Q: A phenylalanine stands out from a strand of the small ubiquitin-related modifier, SUMO, and a 90-residue minibinder is modelled over it. What does this site ask of a binder?

The target sequence is: MSATGGGGDGQGEEKKPGDQSAHINLKVKGQDGNEVFFRIKQSTQLKKLMTAYCDRQSVDMNSIAFLFDGRRLRAEQTPEELEMEDGDEIDAMLHQTGGWA

The starting binder is: GPGEALAELLRGMSEREKRKVRRYFEGFLAIVRQELGPLSYEELEFVDRGFAQAYAFVPEPMSPEEIRRLAKHVARSARRRRRERRRRAQ

Folding the sequences together gives this model.
């Protein structure tokens, strides 16, 4: 063990300034209970996740509403602006049109 | 089955890259086992797929902290599924 005692007394608990390249883990849960896991940078638009989910489910992106914290998500939004945290869940729901008017 | 998603992820990688990703998976799986204990066949398949999905989406190096966070996230989902199966079987 070369981690020897001489160097251990000056350790700091300081975190370095944020690593903006850090990923968070999100889960998208469909109405059928299917779950898909994503790593995503906090600065990446959710469009990438939404597109990947819809491709995997073979559905049209216009037919799915993605919900987080009770609000409908937009493709241009990022986890950072929504204050998403690691381990957060997104609900994918089949959109039922009828409330347009 | 277990191992299929990881094998598919590794396809086309160099031996050096495969070794690196296998080490990520080994660290991930060790933490999942700490969280859940022994894993069933179906649970192994689920967590293998979860790792492969997350890594393939952004195939960038993972720190030990990132591996730990993914493992706990996937394990939480697997634990919920395990509880649900046990309740329906009772």
């Amino acid at each position: 063990m070369s981690a020897t005692g001489g160097g251990g007394d000056g350790q700091g608990e300081e975190k370095k300034p944020g690593d903006q390249s850090a990923h968070i883990n999100l889960k998208v849960k469909g109405q059928d209970g299917n779950e898909v896991f994503f790593r995503i940078k906090q600065s990446t638009q959710l469009k990438k996740l939404m597109t990947a989910y819809c491709d995997r489910q073979s559905v049209d992106m216009n037919s799915i509403a993605f919900l987080f914290d009770g609000r409908r998500l937009r493709a241009e939004q990022t986890p950072e602006e929504l204050e998403m945290e690691d381990g957060d869940e997104i609900d994918a729901m089949l959109h039922q049109t009828g409330g347009w008017a | 089955g277990p191992g299929e998603a990881l094998a598919e992820l590794l396809r086309g990688m160099s031996e050096r890259e495969k070794r690196k990703v296998r080490r990520y998976f080994e660290g991930f799986l060790a933490i999942v086992r700490q969280e859940l204990g022994p894993l069933s066949y179906e649970e192994l398949e689920f967590v293998d797929r979860g790792f492969a999905q997350a890594y393939a989406f952004v195939p960038e190096p993972m720190s030990p902290e990132e591996i730990r966070r993914l493992a706990k996230h996937v394990a939480r989902s697997a634990r919920r599924r395990r509880r649900e199966r046990r309740r329906r079987a009772q």

A: Computation decides here whether an edit strengthens binding, weakens it or leaves it alone, and the structures too are predicted, not measured. That phenylalanine is target F37. Binder helices 3 and 4 flank it, and the loop between them lies by target H23 and R39. Each candidate is made from the incumbent, the best design so far.

Q: What does L70G do in binder helix 4?

A: Predicted affinity is lower. The leucine rests against target N25, and with glycine the binder has no reliably predicted placement. Glycine removes the side chain and tends to loosen helices, so either effect could be responsible.

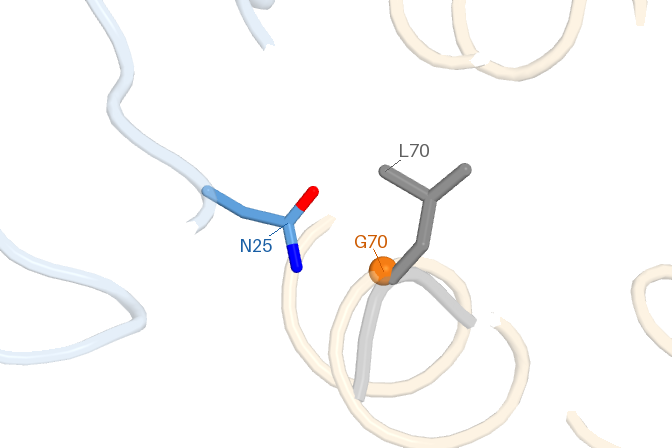
L70G laid onto the earlier pose near target N25, with the old side chain gray, the new residue orange and the target blue. These views use one predicted model apiece and draw its polar contacts as dashes; the text counts only contacts that most of the models share.

Q: And F46Q, in helix 3?

A: This candidate has lower predicted affinity. Binder F46 lies against target F37, whereas the glutamine version cannot be placed with confidence. A polar amide is probably a poor substitute where two aromatic rings meet.

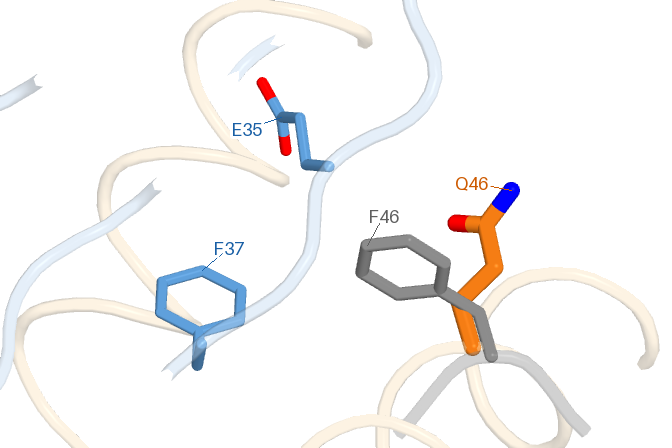
F46Q with target E35 and F37.

Q: Further along that helix, how does F57V fare?

A: It lowers predicted affinity. Binder F57 sits between a target strand, at F38 and R39, and the target helix, at K48, L49 and A52. With valine the pose becomes uncertain. Valine is still hydrophobic, but seems too short to fill that groove.

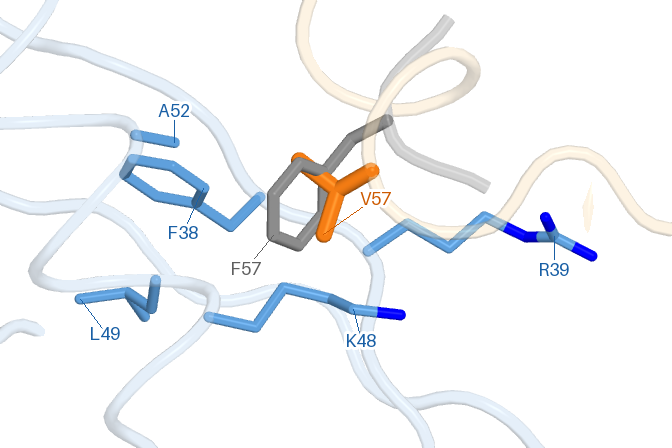
F57V with target F38, R39, K48, L49 and A52.

Q: What about F57S?

A: Predicted affinity is again lower, and no dependable pose emerges. Serine is small and polar, with little to offer the groove the ring occupied. Taken with valine, it suggests that the position needs nonpolar bulk.

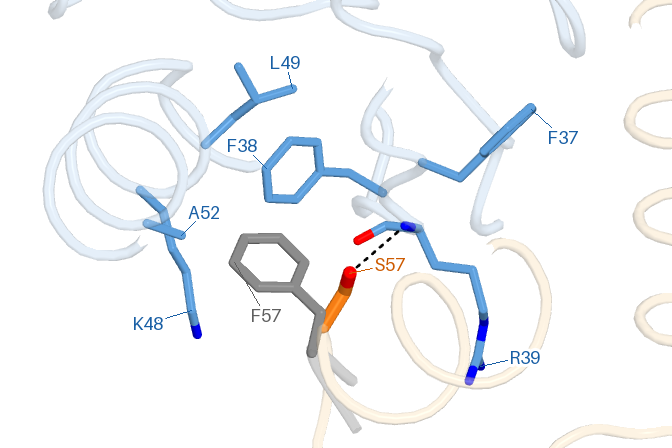
F57S with target F37, F38, R39, K48, L49 and A52.

Q: Suppose Y55R in helix 3 comes together with E60G in the following loop?

A: The pair gives lower predicted affinity. Binder Y55 only grazes target R39, and binder E60 only brushes target H23, R39 and K41, so those contacts hardly explain why the pose turns uncertain. Both edits make the binder more positive near a basic patch, which may matter, but their effects cannot be separated.

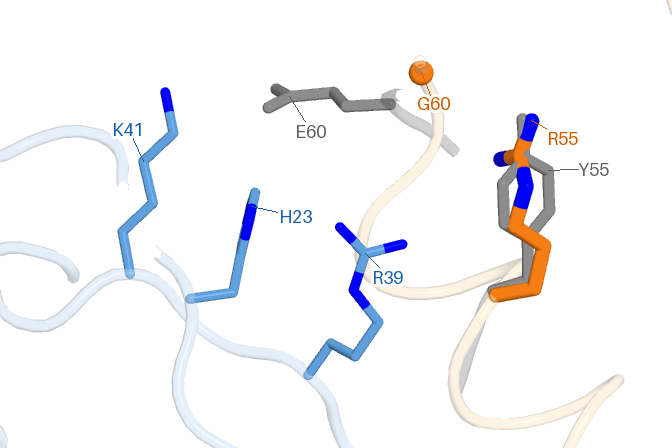
Y55R and E60G laid onto the earlier pose, with target H23, R39 and K41.

Q: What comes of G50A, in helix 3?

A: Predicted affinity is about the same. Glycine scarcely reaches target F37, while alanine settles against it, and binder A54 gains a backbone hydrogen bond to that same residue. There is room for a methyl group but no evident benefit, so the starting design remains the incumbent.

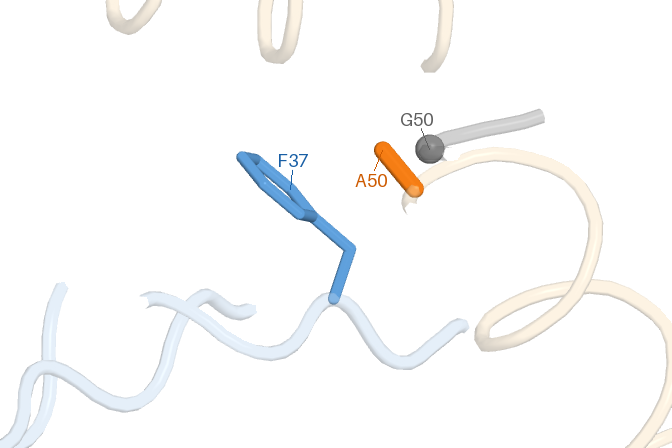
G50A beside target F37.

Q: And V58D, in the loop after helix 3?

A: Predicted affinity is much higher, and this candidate becomes the incumbent. Valine leans on target H23 and R39. Aspartate keeps the backbone hydrogen bond to R39 and adds a hydrogen bond to H23. Binder A54 also comes against target F37 and bonds with its backbone. A polar partner plausibly suits the histidine better, though this edit alone cannot distinguish hydrogen bonding from charge.

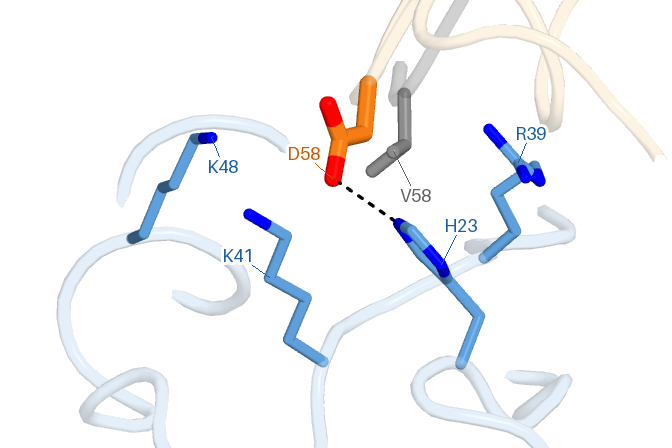
V58D with target H23, R39, K41 and K48.

Q: With binder D58 in place, what does L70Q do?

A: It leaves predicted affinity much lower. The leucine's contact with target N25 gives way to a complex that cannot be modelled confidently. Glutamine suits helices and could in principle bond to asparagine, so this result and the glycine one point to a need for leucine's nonpolar shape, perhaps also within the binder's own fold.

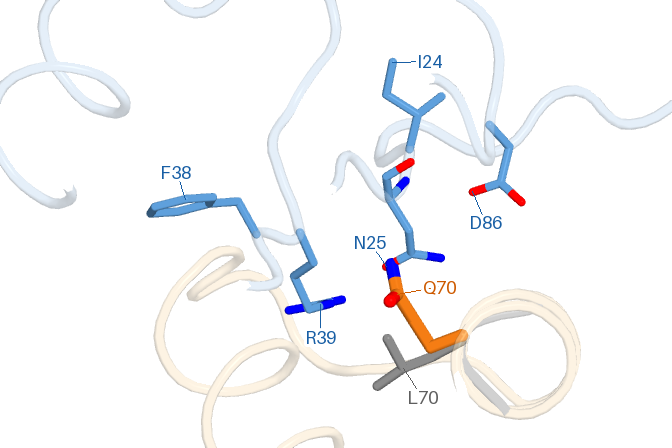
L70Q laid onto the earlier pose, with target I24, N25, F38, R39 and D86.

Q: How about G50A together with A56E, both in helix 3?

A: There is no real change in predicted affinity. Binder A50 again meets target F37, and binder E56 forms a salt bridge with target R56 where alanine had no lasting contact. Exposed salt bridges often do little more than repay the cost of shedding water, which may apply here. Neither edit is kept.

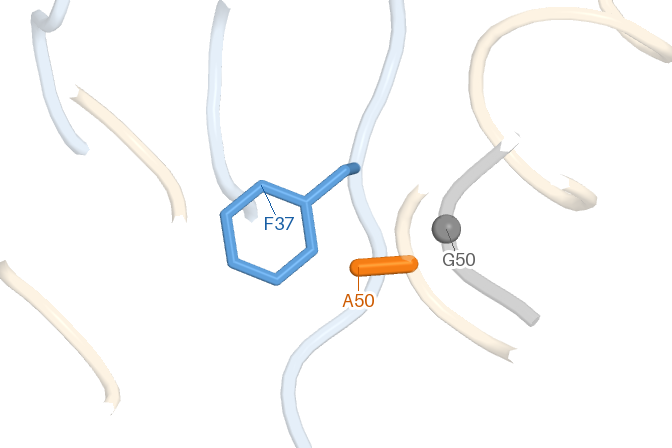
G50A with target F37.

Q: What happens with P38R in a binder loop and H73F in helix 4?

A: Predicted affinity is higher, and both edits pass into the incumbent. Binder H73 touches target N25, K27, F37 and G87; phenylalanine covers the same patch and reaches target L26 too. Binder position 38 has no persistent target contact before or after. The larger, less polar ring is therefore the likelier cause, although the edits are not tested apart.

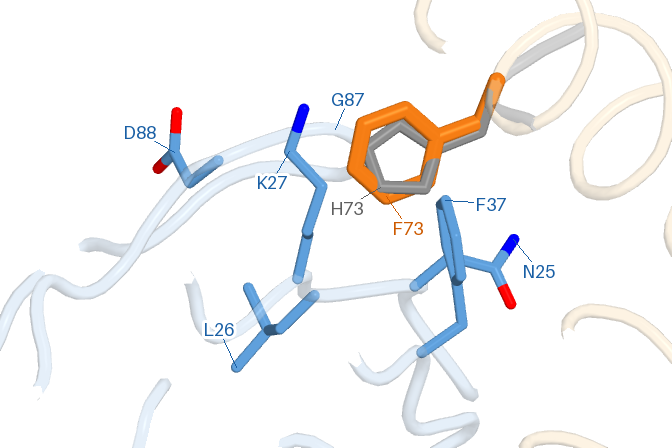
H73F with the old binder laid onto the new pose, among target N25, L26, K27, F37, G87 and D88.

Q: Back in helix 3, what of Q53Y?

A: Predicted affinity holds roughly level. Both side chains lie against target V36 and R56. Tyrosine gives up glutamine's hydrogen bond to the backbone of target F37, while binder A54 picks up contact with target F38. Loss and gain may cancel, and the incumbent keeps Q53.

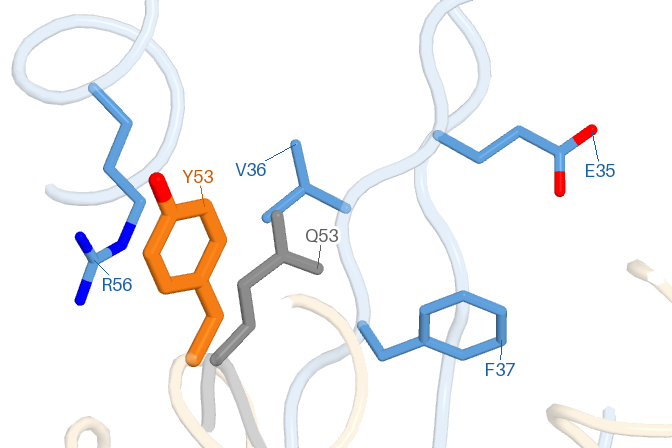
Q53Y with target E35, V36, F37 and R56.

Q: And R16E in helix 2, combined with D58S?

A: This leaves predicted affinity essentially unchanged. Binder position 16 makes no steady contact either way. Serine, like aspartate, hydrogen-bonds to target H23 and keeps the backbone bond to target R39. Binder E60 gains a bond to target H23, while binder F57 loses its backbone bond to target K48. The charge at position 58 may be dispensable. The incumbent stays.

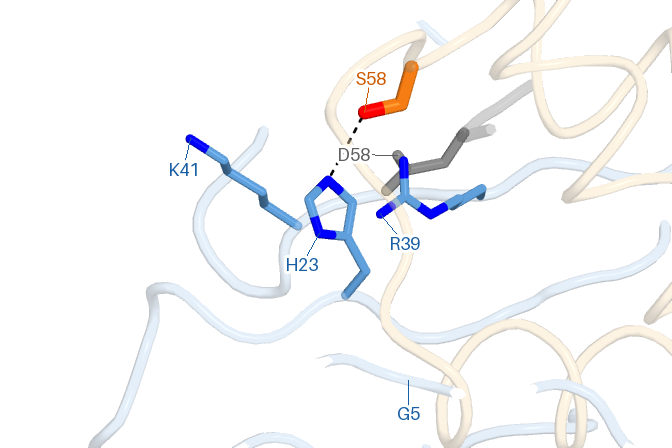
D58S with target G5, H23, R39 and K41.

Q: What does D58V do alongside L70F?

A: Predicted affinity is much lower. Valine touches target H23 and R39 but cannot make the side-chain bond to the histidine. Binder F70 keeps the contact with target N25 and adds target F37. Elsewhere, binder F57 loses its contact with target I40 and its backbone bond to target K48, and binder E60 loses its salt bridge with target K41. Undoing V58D could account for the drop, so the effect of L70F remains unknown.

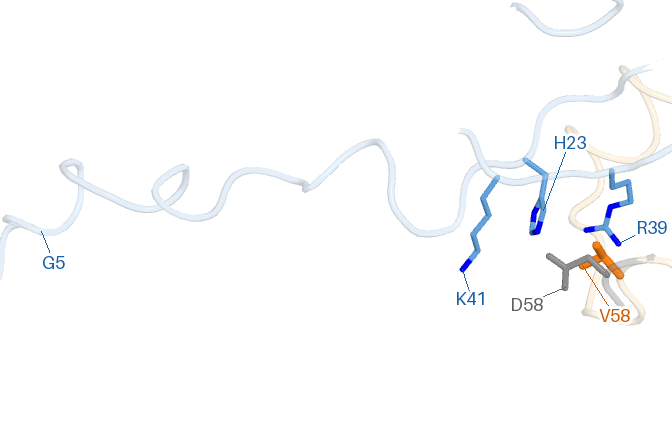
D58V with target G5, H23, R39 and K41.

Q: How does the binder respond to E60N in the loop plus R69Y in helix 4?

A: Its predicted affinity is far lower. In the incumbent, binder E60 forms a salt bridge with target K41 and a backbone bond to target R39, while binder R69 pairs with target D86 and bonds to the backbone of target H23. Neither replacement holds a steady contact. The binder shifts, and its A54 and F57 lose their backbone bonds to the target. These charge pairs probably help position it, but the loss cannot be assigned to either edit alone.

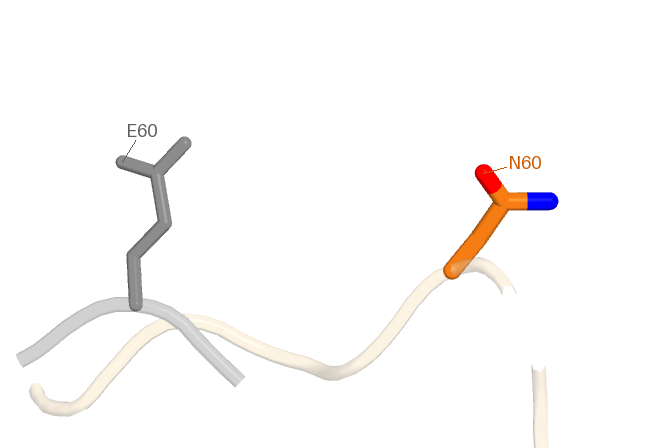
E60N with the old binder laid onto the new pose and no target residue near enough to draw.

Q: What about S77Y, further along helix 4?

A: Much lower predicted affinity follows. Serine hydrogen-bonds to target K27 and sits against target F37. Tyrosine touches both and even bonds to target E89, but the binder moves: its F46 leaves target E35, its F57 leaves target R39, and its R81 loses a bond to the backbone of target G33. The ring seems too large for this spot, gaining local contacts at the expense of the wider fit.

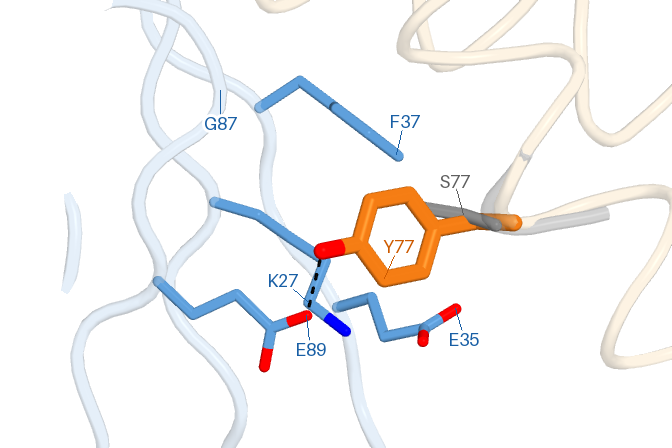
S77Y with target K27, E35, F37, G87 and E89.

Q: And P61D, in the loop?

A: Predicted affinity stays about where it was. Proline and aspartate both make a backbone hydrogen bond to target R39, which suggests that the main chain does the work here. The edit is not carried forward.

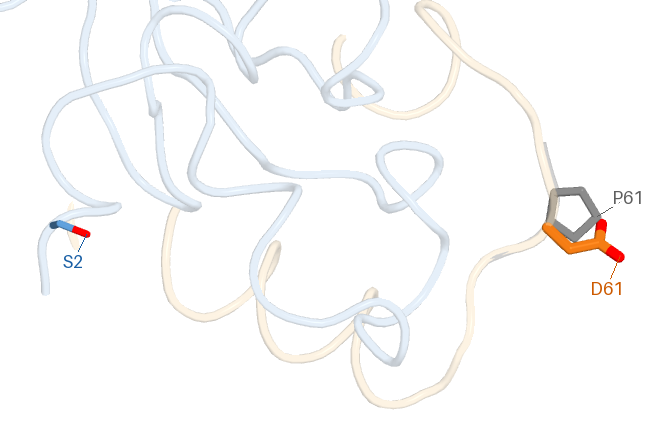
P61D with target S2.

Q: What is the effect of F73Q?

A: It makes predicted affinity much lower. Glutamine still touches target N25 and F37 but loses target L26, K27 and G87. Target E35 gains a salt bridge with binder R80 and loses contact with binder F46. This single edit supports the idea that a broad, flat ring is what fits the patch.

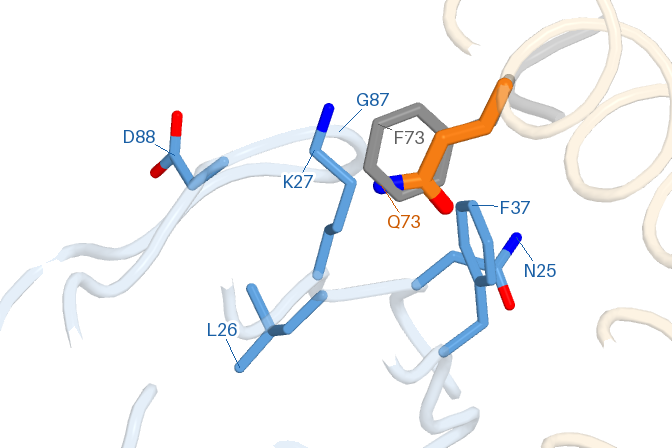
F73Q with target N25, L26, K27, F37, G87 and D88.

Q: How does D58S fare on its own?

A: Predicted affinity is about equal to the incumbent's, so aspartate stays. Serine preserves the hydrogen bond to target H23 and the backbone bond to target R39. Since neutral serine matches aspartate, and aspartate far outdoes valine, a small hydrogen-bonding side chain appears to matter more than negative charge.

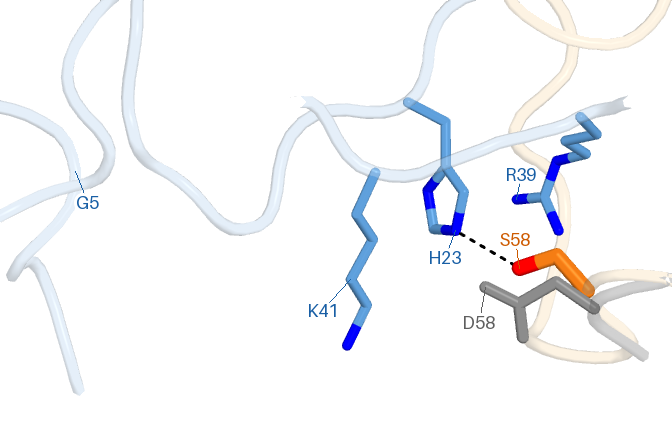
D58S with target G5, H23, R39 and K41.

Q: And Q53Y together with F73Y?

A: The pair leaves predicted affinity much the same, and neither is adopted. Binder Y73 keeps the phenylalanine's contacts and adds hydrogen bonds to the backbone of target G87 and D88. Binder Y53 again gives up the bond to target F37, binder A54 gains contact with target F38, and binder P61 loses its bond to target R39. Either ring seems acceptable at position 73, with no clear reward for the hydroxyl in this pairing.

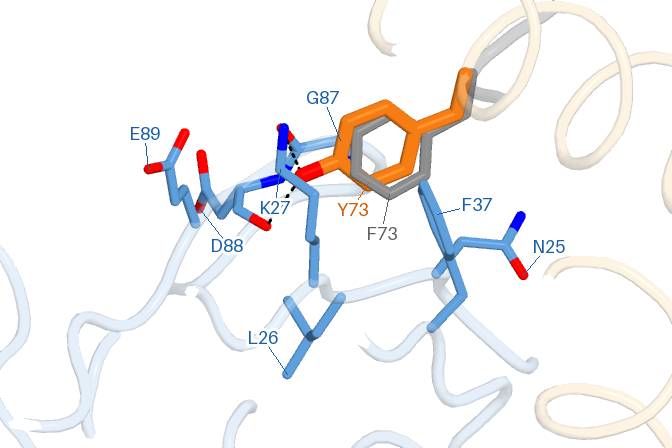
F73Y with target N25, L26, K27, F37, G87, D88 and E89.

Q: Which design comes out best overall?

A: The one carrying P38R, V58D and H73F. Its predicted affinity is much higher than the starting binder's, and its interface is modelled with confidence.

Its sequence is: GPGEALAELLRGMSEREKRKVRRYFEGFLAIVRQELGRLSYEELEFVDRGFAQAYAFDPEPMSPEEIRRLAKFVARSARRRRRERRRRAQ

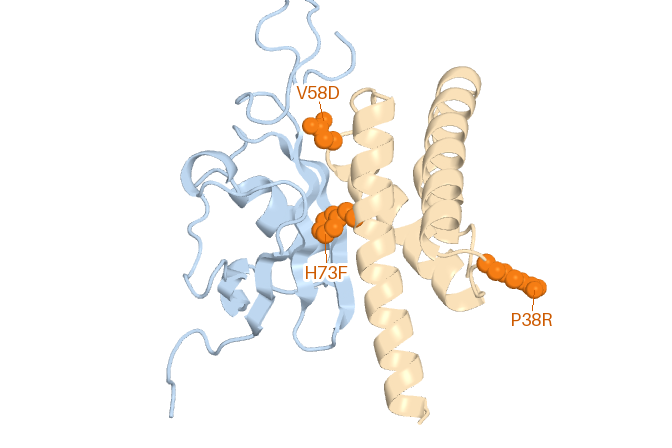
The whole final complex, with the target pale blue, the binder pale orange and the side chains from P38R, V58D and H73F as orange spheres.

Q: So what does this target want from a binder?

A: The predictions favor a nonpolar, largely aromatic core. Binder F57 fills the groove between the target's strand and helix, binder F46 meets target F37, binder L70 rests on target N25, and phenylalanine or tyrosine at binder position 73 covers the patch around target K27 and G87. The smaller or nonaromatic polar replacements tried at these positions all lower predicted affinity.

Beside that core, they favor a small hydrogen-bonding residue, aspartate or serine, at binder position 58 facing target H23. They also favor keeping binder E60 and R69 opposite target K41 and D86, though that evidence comes from combined edits. Binder position 77 is best left small, while 50, 53, 56 and 61 tolerate the edits tried. Avoid adding contacts for their own sake: an extra salt bridge or hydrogen bond can leave predicted affinity unchanged, and bulk that displaces the binder can lower it sharply.